The target is a PD-(D/E)XK nuclease domain-containing protein from Coprobacillaceae.

Target sequence: GNVINAIDYLSDVLENSISYYDNYESFYHGFMIGFLKADGYEVKSNRESGKGRFDIALIPARKTKTCIVIECKHSFHEDDLIEDSQKAAKQIERNDYLKSFESKGYRQVLGYGISFYKKQCYVTKV

Starting minibinder: NDQGLYTELVEKMMDLGEEMLQEKKKAFREFKEKRENKDGGKTDEELLAELLEKFKEINEKYEKKRQKAAAEYLEKVN

Folding the sequences together gives this model.
Amino acid sequence: GNVINAIDYLSDVLENSISYYDNYESFYHGFMIGFLKADGYEVKSNRESGKGRFDIALIPARKTKTCIVIECKHSFHEDDLIEDSQKAAKQIERNDYLKSFESKGYRQVLGYGISFYKKQCYVTKV
Amino acid sequence: NDQGLYTELVEKMMDLGEEMLQEKKKAFREFKEKRENKDGGKTDEELLAELLEKFKEINEKYEKKRQKAAAEYLEKVN
Repeated sequence: GNVINAIDYLSDVLENSISYYDNYESFYHGFMIGFLKADGYEVKSNRESGKGRFDIALIPARKTKTCIVIECKHSFHEDDLIEDSQKAAKQIERNDYLKSFESKGYRQVLGYGISFYKKQCYVTKV
Repeated sequence: NDQGLYTELVEKMMDLGEEMLQEKKKAFREFKEKRENKDGGKTDEELLAELLEKFKEINEKYEKKRQKAAAEYLEKVN
């Protein structure tokens, strides 16, 4: 019953699924856990279920600290890594995220587009 | 530079994720072995409860490690 269903789930997640071992999911969960309690920072995140993308903003309470904006994509193929990271960085630019935070008085705003494929990632700075 | 610091953080977070996964895989294998061998006369429910408690301990260990890595990164970029 309930135990057998739990064992099947754990086997699928831990032993059979490369997607659980995938850096995309590991990065999202680990990054959120790491920063949710960061002193002096608010974390805001949006995730589009099924579209293989999410964004994260690390917003400091003090505007003299660095604001960090991240756009992440899950690539379907290894050959897409560079292009997908560049598209993610361009999406940060198109949405004017850096200018929006700068206009609110944040002294420094850093933007990164990141792409993941299995164990690999590629980072493009805005 | 700031991109280098960010890349180091990403790599650290991925390494921590891999380590946590391997600890959970080991715990799950030990659970299955105990279940097959009827270790100590424990029921499947008792063995599962022990496994989930071990997962909670592993989660807490890696939550602290991730928080430390995040704090170190923020210190470096500020």

All structures and shifts in binding described here were computed by a model that evaluates predicted interfaces, not measured.

The first mutant, R66→M, was predicted to be neutral. In the binder's second helix, R66 lay against target G30 and I33, while methionine kept only G30. The positive charge seemed dispensable here, and the starting design remained the baseline.

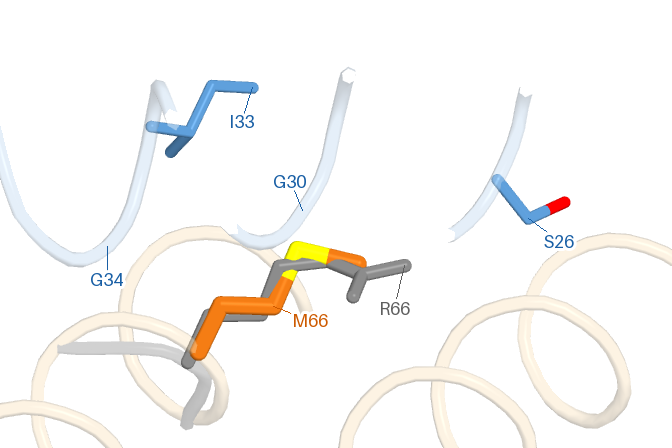
R66→M near target G30 and I33, with the old side chain gray, the new one orange and target residues blue. Here and below, any dashes link polar atoms that lie close in one sampled model; some don't hold up in repeat predictions, and the text doesn't count them.

M13→I + M14→F + K32→R, all in the first helix, was predicted to impair binding. Binder M14 had nestled against target N23, F116 and C121, M13 had only grazed the surface, and K32 had formed a salt bridge with target E15. The mutant could not be placed reliably. Stiffer side chains may have fitted less well than the flexible methionines, but no single change could be blamed.

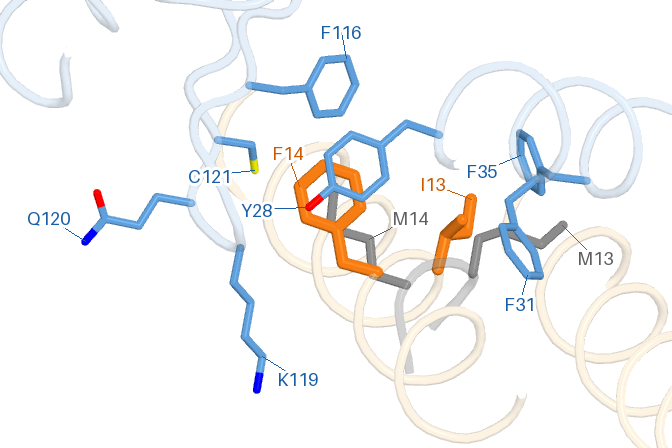
M13→I and M14→F with target F31, F35, F116 and C121.

F28→L left predicted affinity essentially unchanged. The binder's ring had covered target L10, S11, L14 and E15, whereas leucine just brushed S11 and L14. The contacts did not explain why this cost so little, and the baseline kept F28.

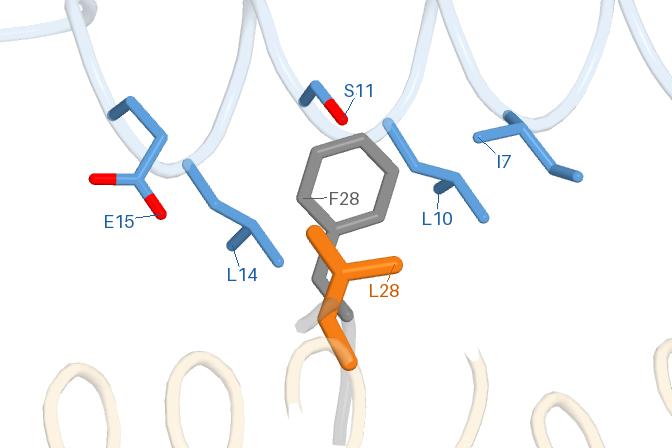
F28→L beside target L10, S11, L14 and E15.

With F31→Y + A70→H, predicted affinity decreased sharply. Binder F31 had rested on target I7, and A70 on target G34 and F35. No dependable pose emerged. An alanine facing a glycine lets two helices approach closely, so histidine may have been too large, although the tyrosine could also have contributed.

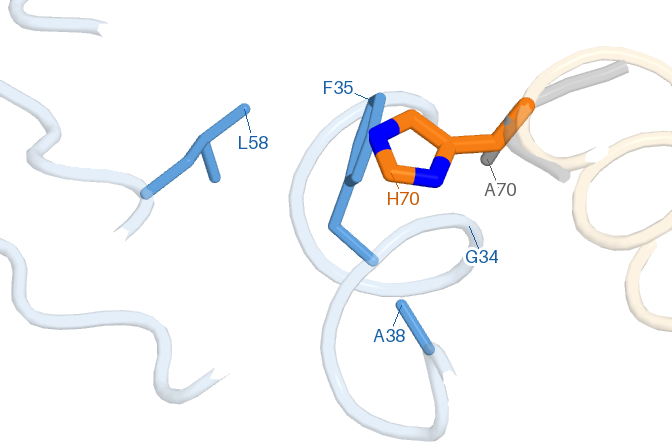
A70→H laid onto the baseline pose, near target G34 and F35.

K25→R was predicted to improve binding. Midway along the first helix, lysine had simply leaned on target L14. Arginine preserved that contact and added a hydrogen bond to the L14 backbone, probably helped by its longer reach and broad guanidinium group. Farther away, binder D2 engaged target Y112 and K125 more fully, and binder M13 reached target F27. This mutant became the baseline.

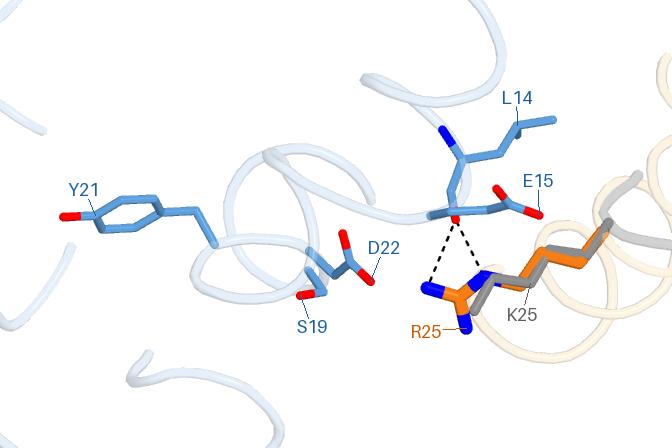
K25→R with target L14, E15 and S19.

E18→D + D39→E + R66→M was expected to reduce affinity. The shorter D18 still formed the salt bridge to target K119, and binder loop position 39 had no stable contact either way. M66 again gave up target I33, while binder Q67 lost target G34. Since R66→M alone had looked neutral, the acidic swaps or the combination may have been responsible, though the contacts offered no clear reason.

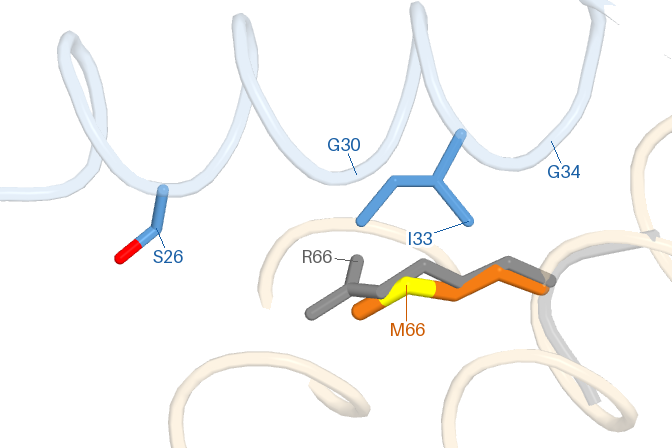
R66→M facing target S26, G30, I33 and G34.

V10→I + E18→T + A70→L was predicted to be strongly deleterious, and the complex could not be modelled with confidence. The changes enlarged binder V10, which had met target F27, removed the acid paired with target K119, and put bulk opposite target G34 and F35. Crowding at position 70 was again plausible, but either of the other changes might have mattered.

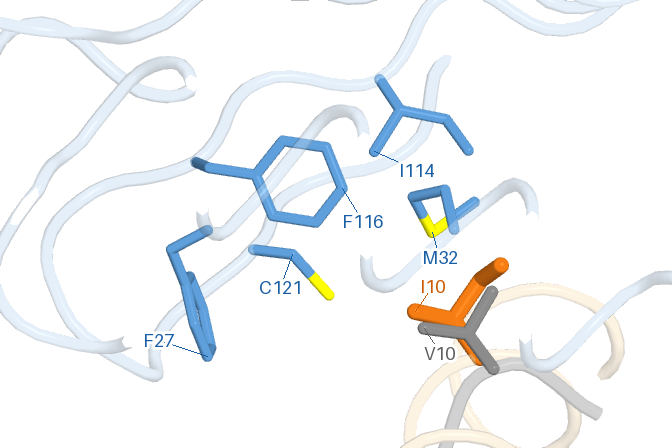
V10→I among target F27, I114, F116 and C121.

For L9→F + G17→M, predicted affinity decreased. Binder F9 touched target F35 just as leucine had, and M17 reached target F27, where glycine had only skimmed target S26. However, binder D2 lost a hydrogen bond to target Y112 and its packing against K125, and binder Q3 slipped off Y112. The added bulk may have shifted the first helix enough to loosen its N-terminal end.

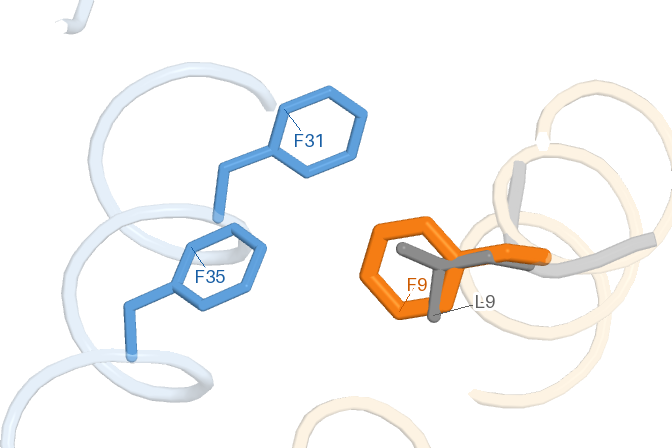
L9→F next to target F31 and F35.

Q3→L + Y6→F was predicted to improve binding greatly. Both positions lie at the start of the first helix, facing the target's β-strands. Binder Q3 had touched target Y112, and leucine extended this to V123 and K125. Binder F6 retained the tyrosine's contacts with target I70, Y112, I114 and V123 and also reached target F31. This largely nonpolar patch probably favored side chains without an amide or hydroxyl to bury, although the two effects could not be separated. Both changes joined R25 in the new baseline.

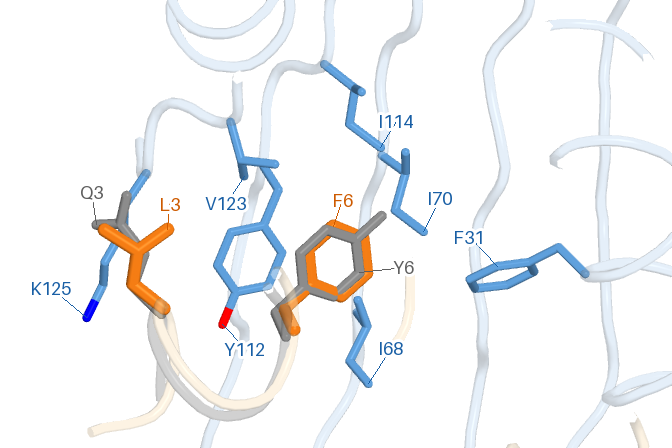
Q3→L and Y6→F against target F31, I70, Y112, I114, V123 and K125.

F6→V + V10→E + K32→H was expected to reduce affinity severely. No trustworthy pose was found. Valine would fill much less of the pocket that held binder F6, glutamate would bring a charge up to target F27 and F116, and histidine would probably lose the salt bridge to target E15. The first two seemed the likelier causes, given how hydrophobic their surroundings were.

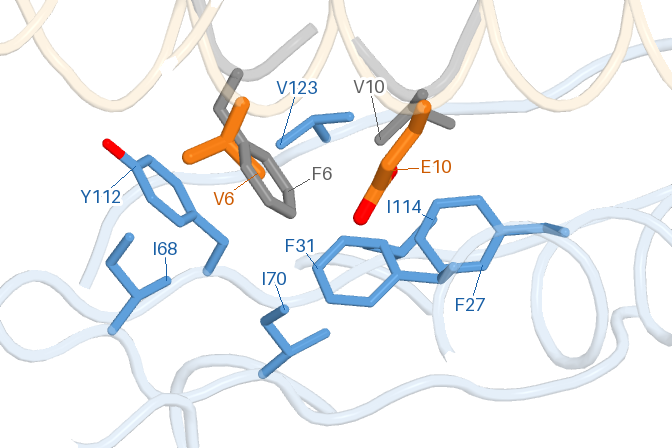
F6→V and V10→E laid onto the baseline pose, with target F27, F31, I70, Y112 and I114.

The mutant R66→P + Y73→F was predicted to be deleterious. Binder P66 left target G30 and only grazed G34, while binder F73 kept target I68 but lost F35. Nearby, binder E63 came away from target I33. Proline lacks the backbone NH that a helix needs, so it may have distorted the second helix, though the missing tyrosine hydroxyl was not tested separately.

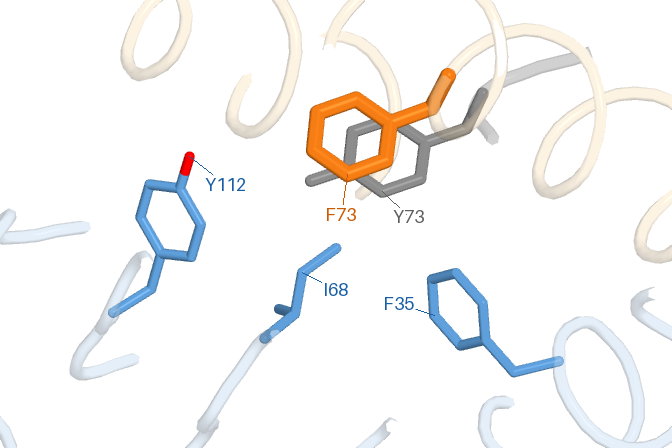
Y73→F near target F35, I68 and Y112.

K32→M + R66→M made no appreciable difference to predicted affinity. Binder M32 gave up the salt bridge with target E15 and scarcely reached I7, but binder R29 took over the pairing with E15, perhaps compensating. M66 covered target G30 and I33, where the baseline's arginine had touched only G30. Neither change was kept at this point.

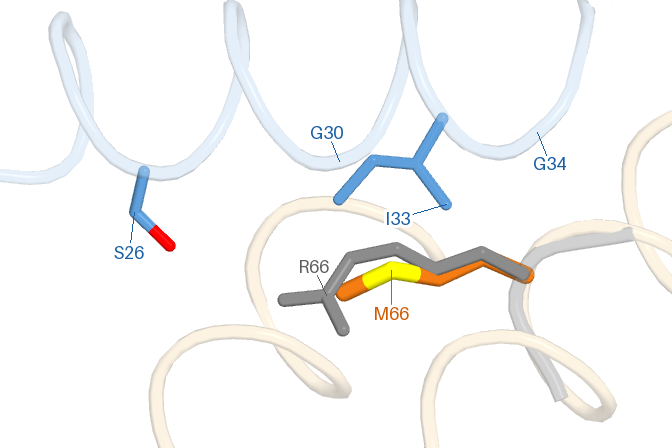
R66→M alongside target G30, I33 and G34.

On its own, F31→L was predicted to be neutral. The binder's phenylalanine had lain on target I7, and leucine made no lasting contact. Binder L21 and K24 also let go of target L14, and binder V10 of target F116. The ring's contact therefore appeared peripheral, and the baseline stood.

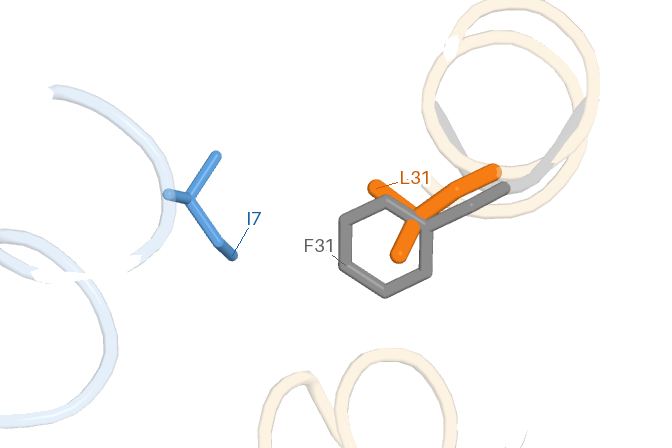
F31→L beside target I7.

Predicted affinity fell steeply with A70→R + Y73→V, and the model found no convincing arrangement. Arginine put a long, charged side chain into the close approach to target G34 and F35, while valine removed the ring that had spanned target F35 and I68. Every mutant enlarging binder A70 had fared very poorly in the predictions, which suggested a size limit, though each carried other changes too.

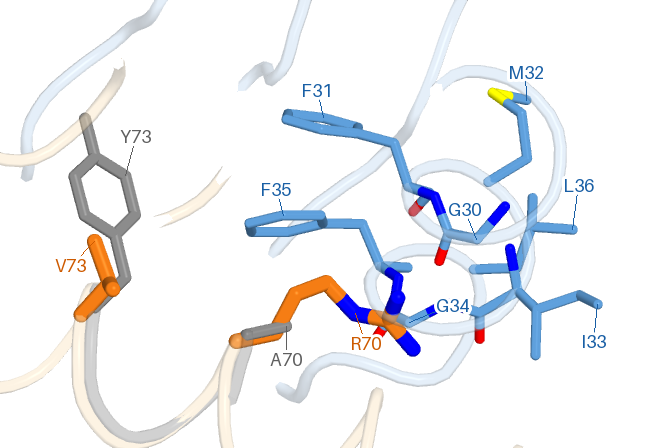
A70→R and Y73→V laid onto the baseline pose, along target G30, I33, G34 and F35.

F6→A + L74→M was predicted to impair binding. Binder A6 kept only target Y112, abandoning F31, I70, I114 and V123, and binder L3 lost target K125. M74 reproduced leucine's contacts with target F35 and Y41, so the emptied pocket at position 6 was the more likely explanation.

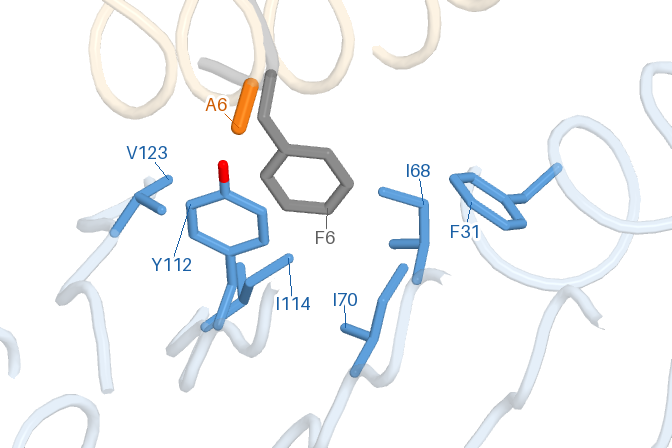
F6→A with target F31, I70, Y112, I114 and V123.

G17→M + R66→M + V77→I was expected to enhance affinity. Binder M17 settled onto target S26 and G30, and M66 added target I33 to G30, so the methionines approached the same target helix from both binder helices. I77 kept valine's packing and backbone hydrogen bond with target T66 and also reached I68. Binder M13 gained target F31 and F35, although binder F6 lost target F31 and binder Y73 lost target I68. Broader nonpolar coverage may explain the gain, but it depended on context: M17 had been part of a losing mutant with F9, and M66 alone had looked neutral. All three changes entered the baseline.

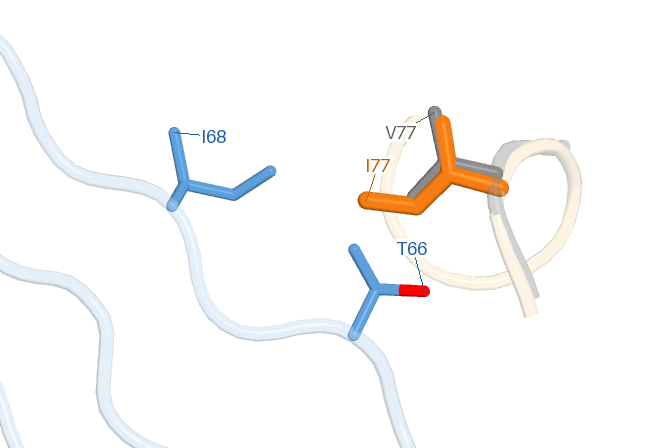
V77→I next to target T66 and I68.

E11→R + M66→R + I77→V was predicted to weaken binding. Binder R11 only brushed target C121, where glutamate had made no stable contact. R66 lost target I33, and V77 held the backbone hydrogen bond to target T66 but no longer packed against T66 or I68. Binder M13 and M17 also left target G30. This was consistent with M66 and I77 supporting the previous gain, although the charge reversal at position 11 clouded the comparison.

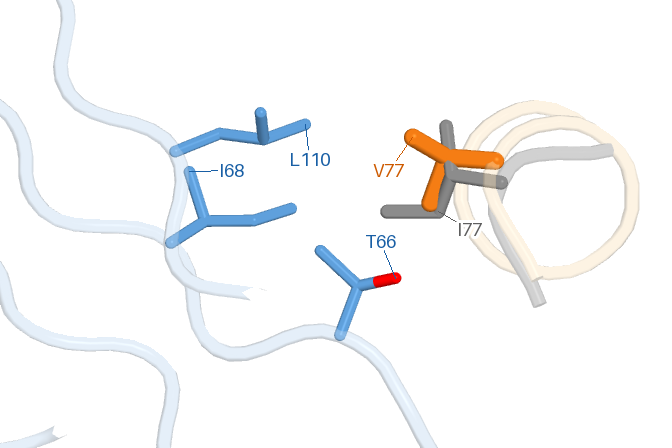
I77→V with target T66, I68 and L110.

L9→I + F31→Q + L48→I was expected to leave affinity about the same. Binder I9 stayed on target F35, Q31 lost target I7, and position 48 in the second helix moved from target A6 to I7, possibly covering for the missing ring. Binder R25 switched its hydrogen bond from the backbone of target L14 to that of I18. The changes were not carried forward.

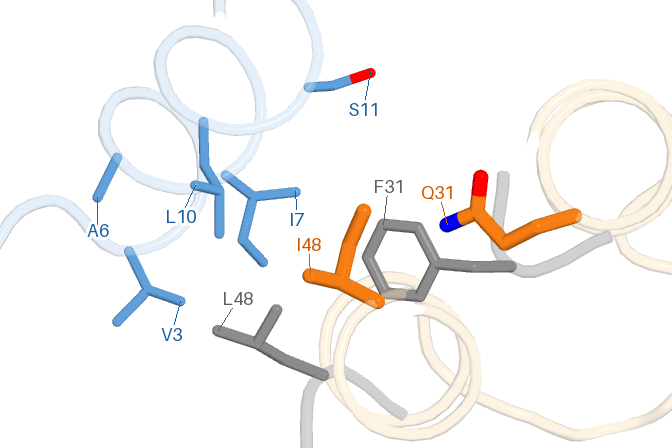
F31→Q and L48→I near target V3, A6, I7 and L10.

G4→E + F31→M was predicted to have no real effect on binding. Binder position 4 made no persistent contact with either side chain, and methionine took the ring's place on target I7. Position 31 again appeared tolerant, and the baseline was retained.

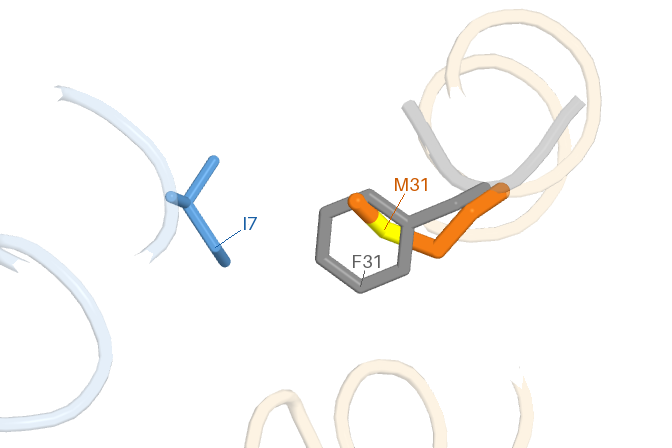
F31→M against target I7.

The best design thus carried Q3→L + Y6→F + G17→M + K25→R + R66→M + V77→I. It had a confidently modelled interface and was predicted to bind far better than the starting minibinder.

Final sequence: NDLGLFTELVEKMMDLMEEMLQEKRKAFREFKEKRENKDGGKTDEELLAELLEKFKEINEKYEKKMQKAAAEYLEKIN

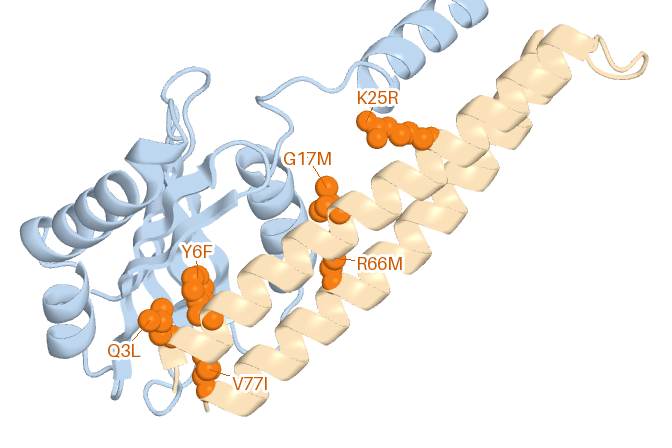
The final complex, with the target pale blue, the binder pale orange and the side chains that differ from the start as orange spheres.

For this target, the predictions favored above all a well-filled hydrophobic patch around target I70, Y112, I114 and V123, with leucine at binder position 3 and phenylalanine at 6. They also favored arginine at binder 25, within hydrogen-bonding reach of the target backbone near L14. Methionines at binder 17 and 66 over the target's G30 helix were favored as a set with isoleucine at 77 against target T66 and I68.

The best design also kept nonpolar V10, M13 and M14 toward target F27, F31 and F116, a small A70 opposite target G34, and Y73 and L74 on target F35. Its salt bridges included binder D2 with target K125 and binder E18 with target K119. Binder positions 28, 31 and 32 looked more forgiving, accepting some substitutions with little predicted cost.

The predictions argued against a small side chain at binder 6, a charge at 10, proline at 66 and anything bulky at 70. Each of these appeared only alongside other changes, so they are best treated as likely hazards.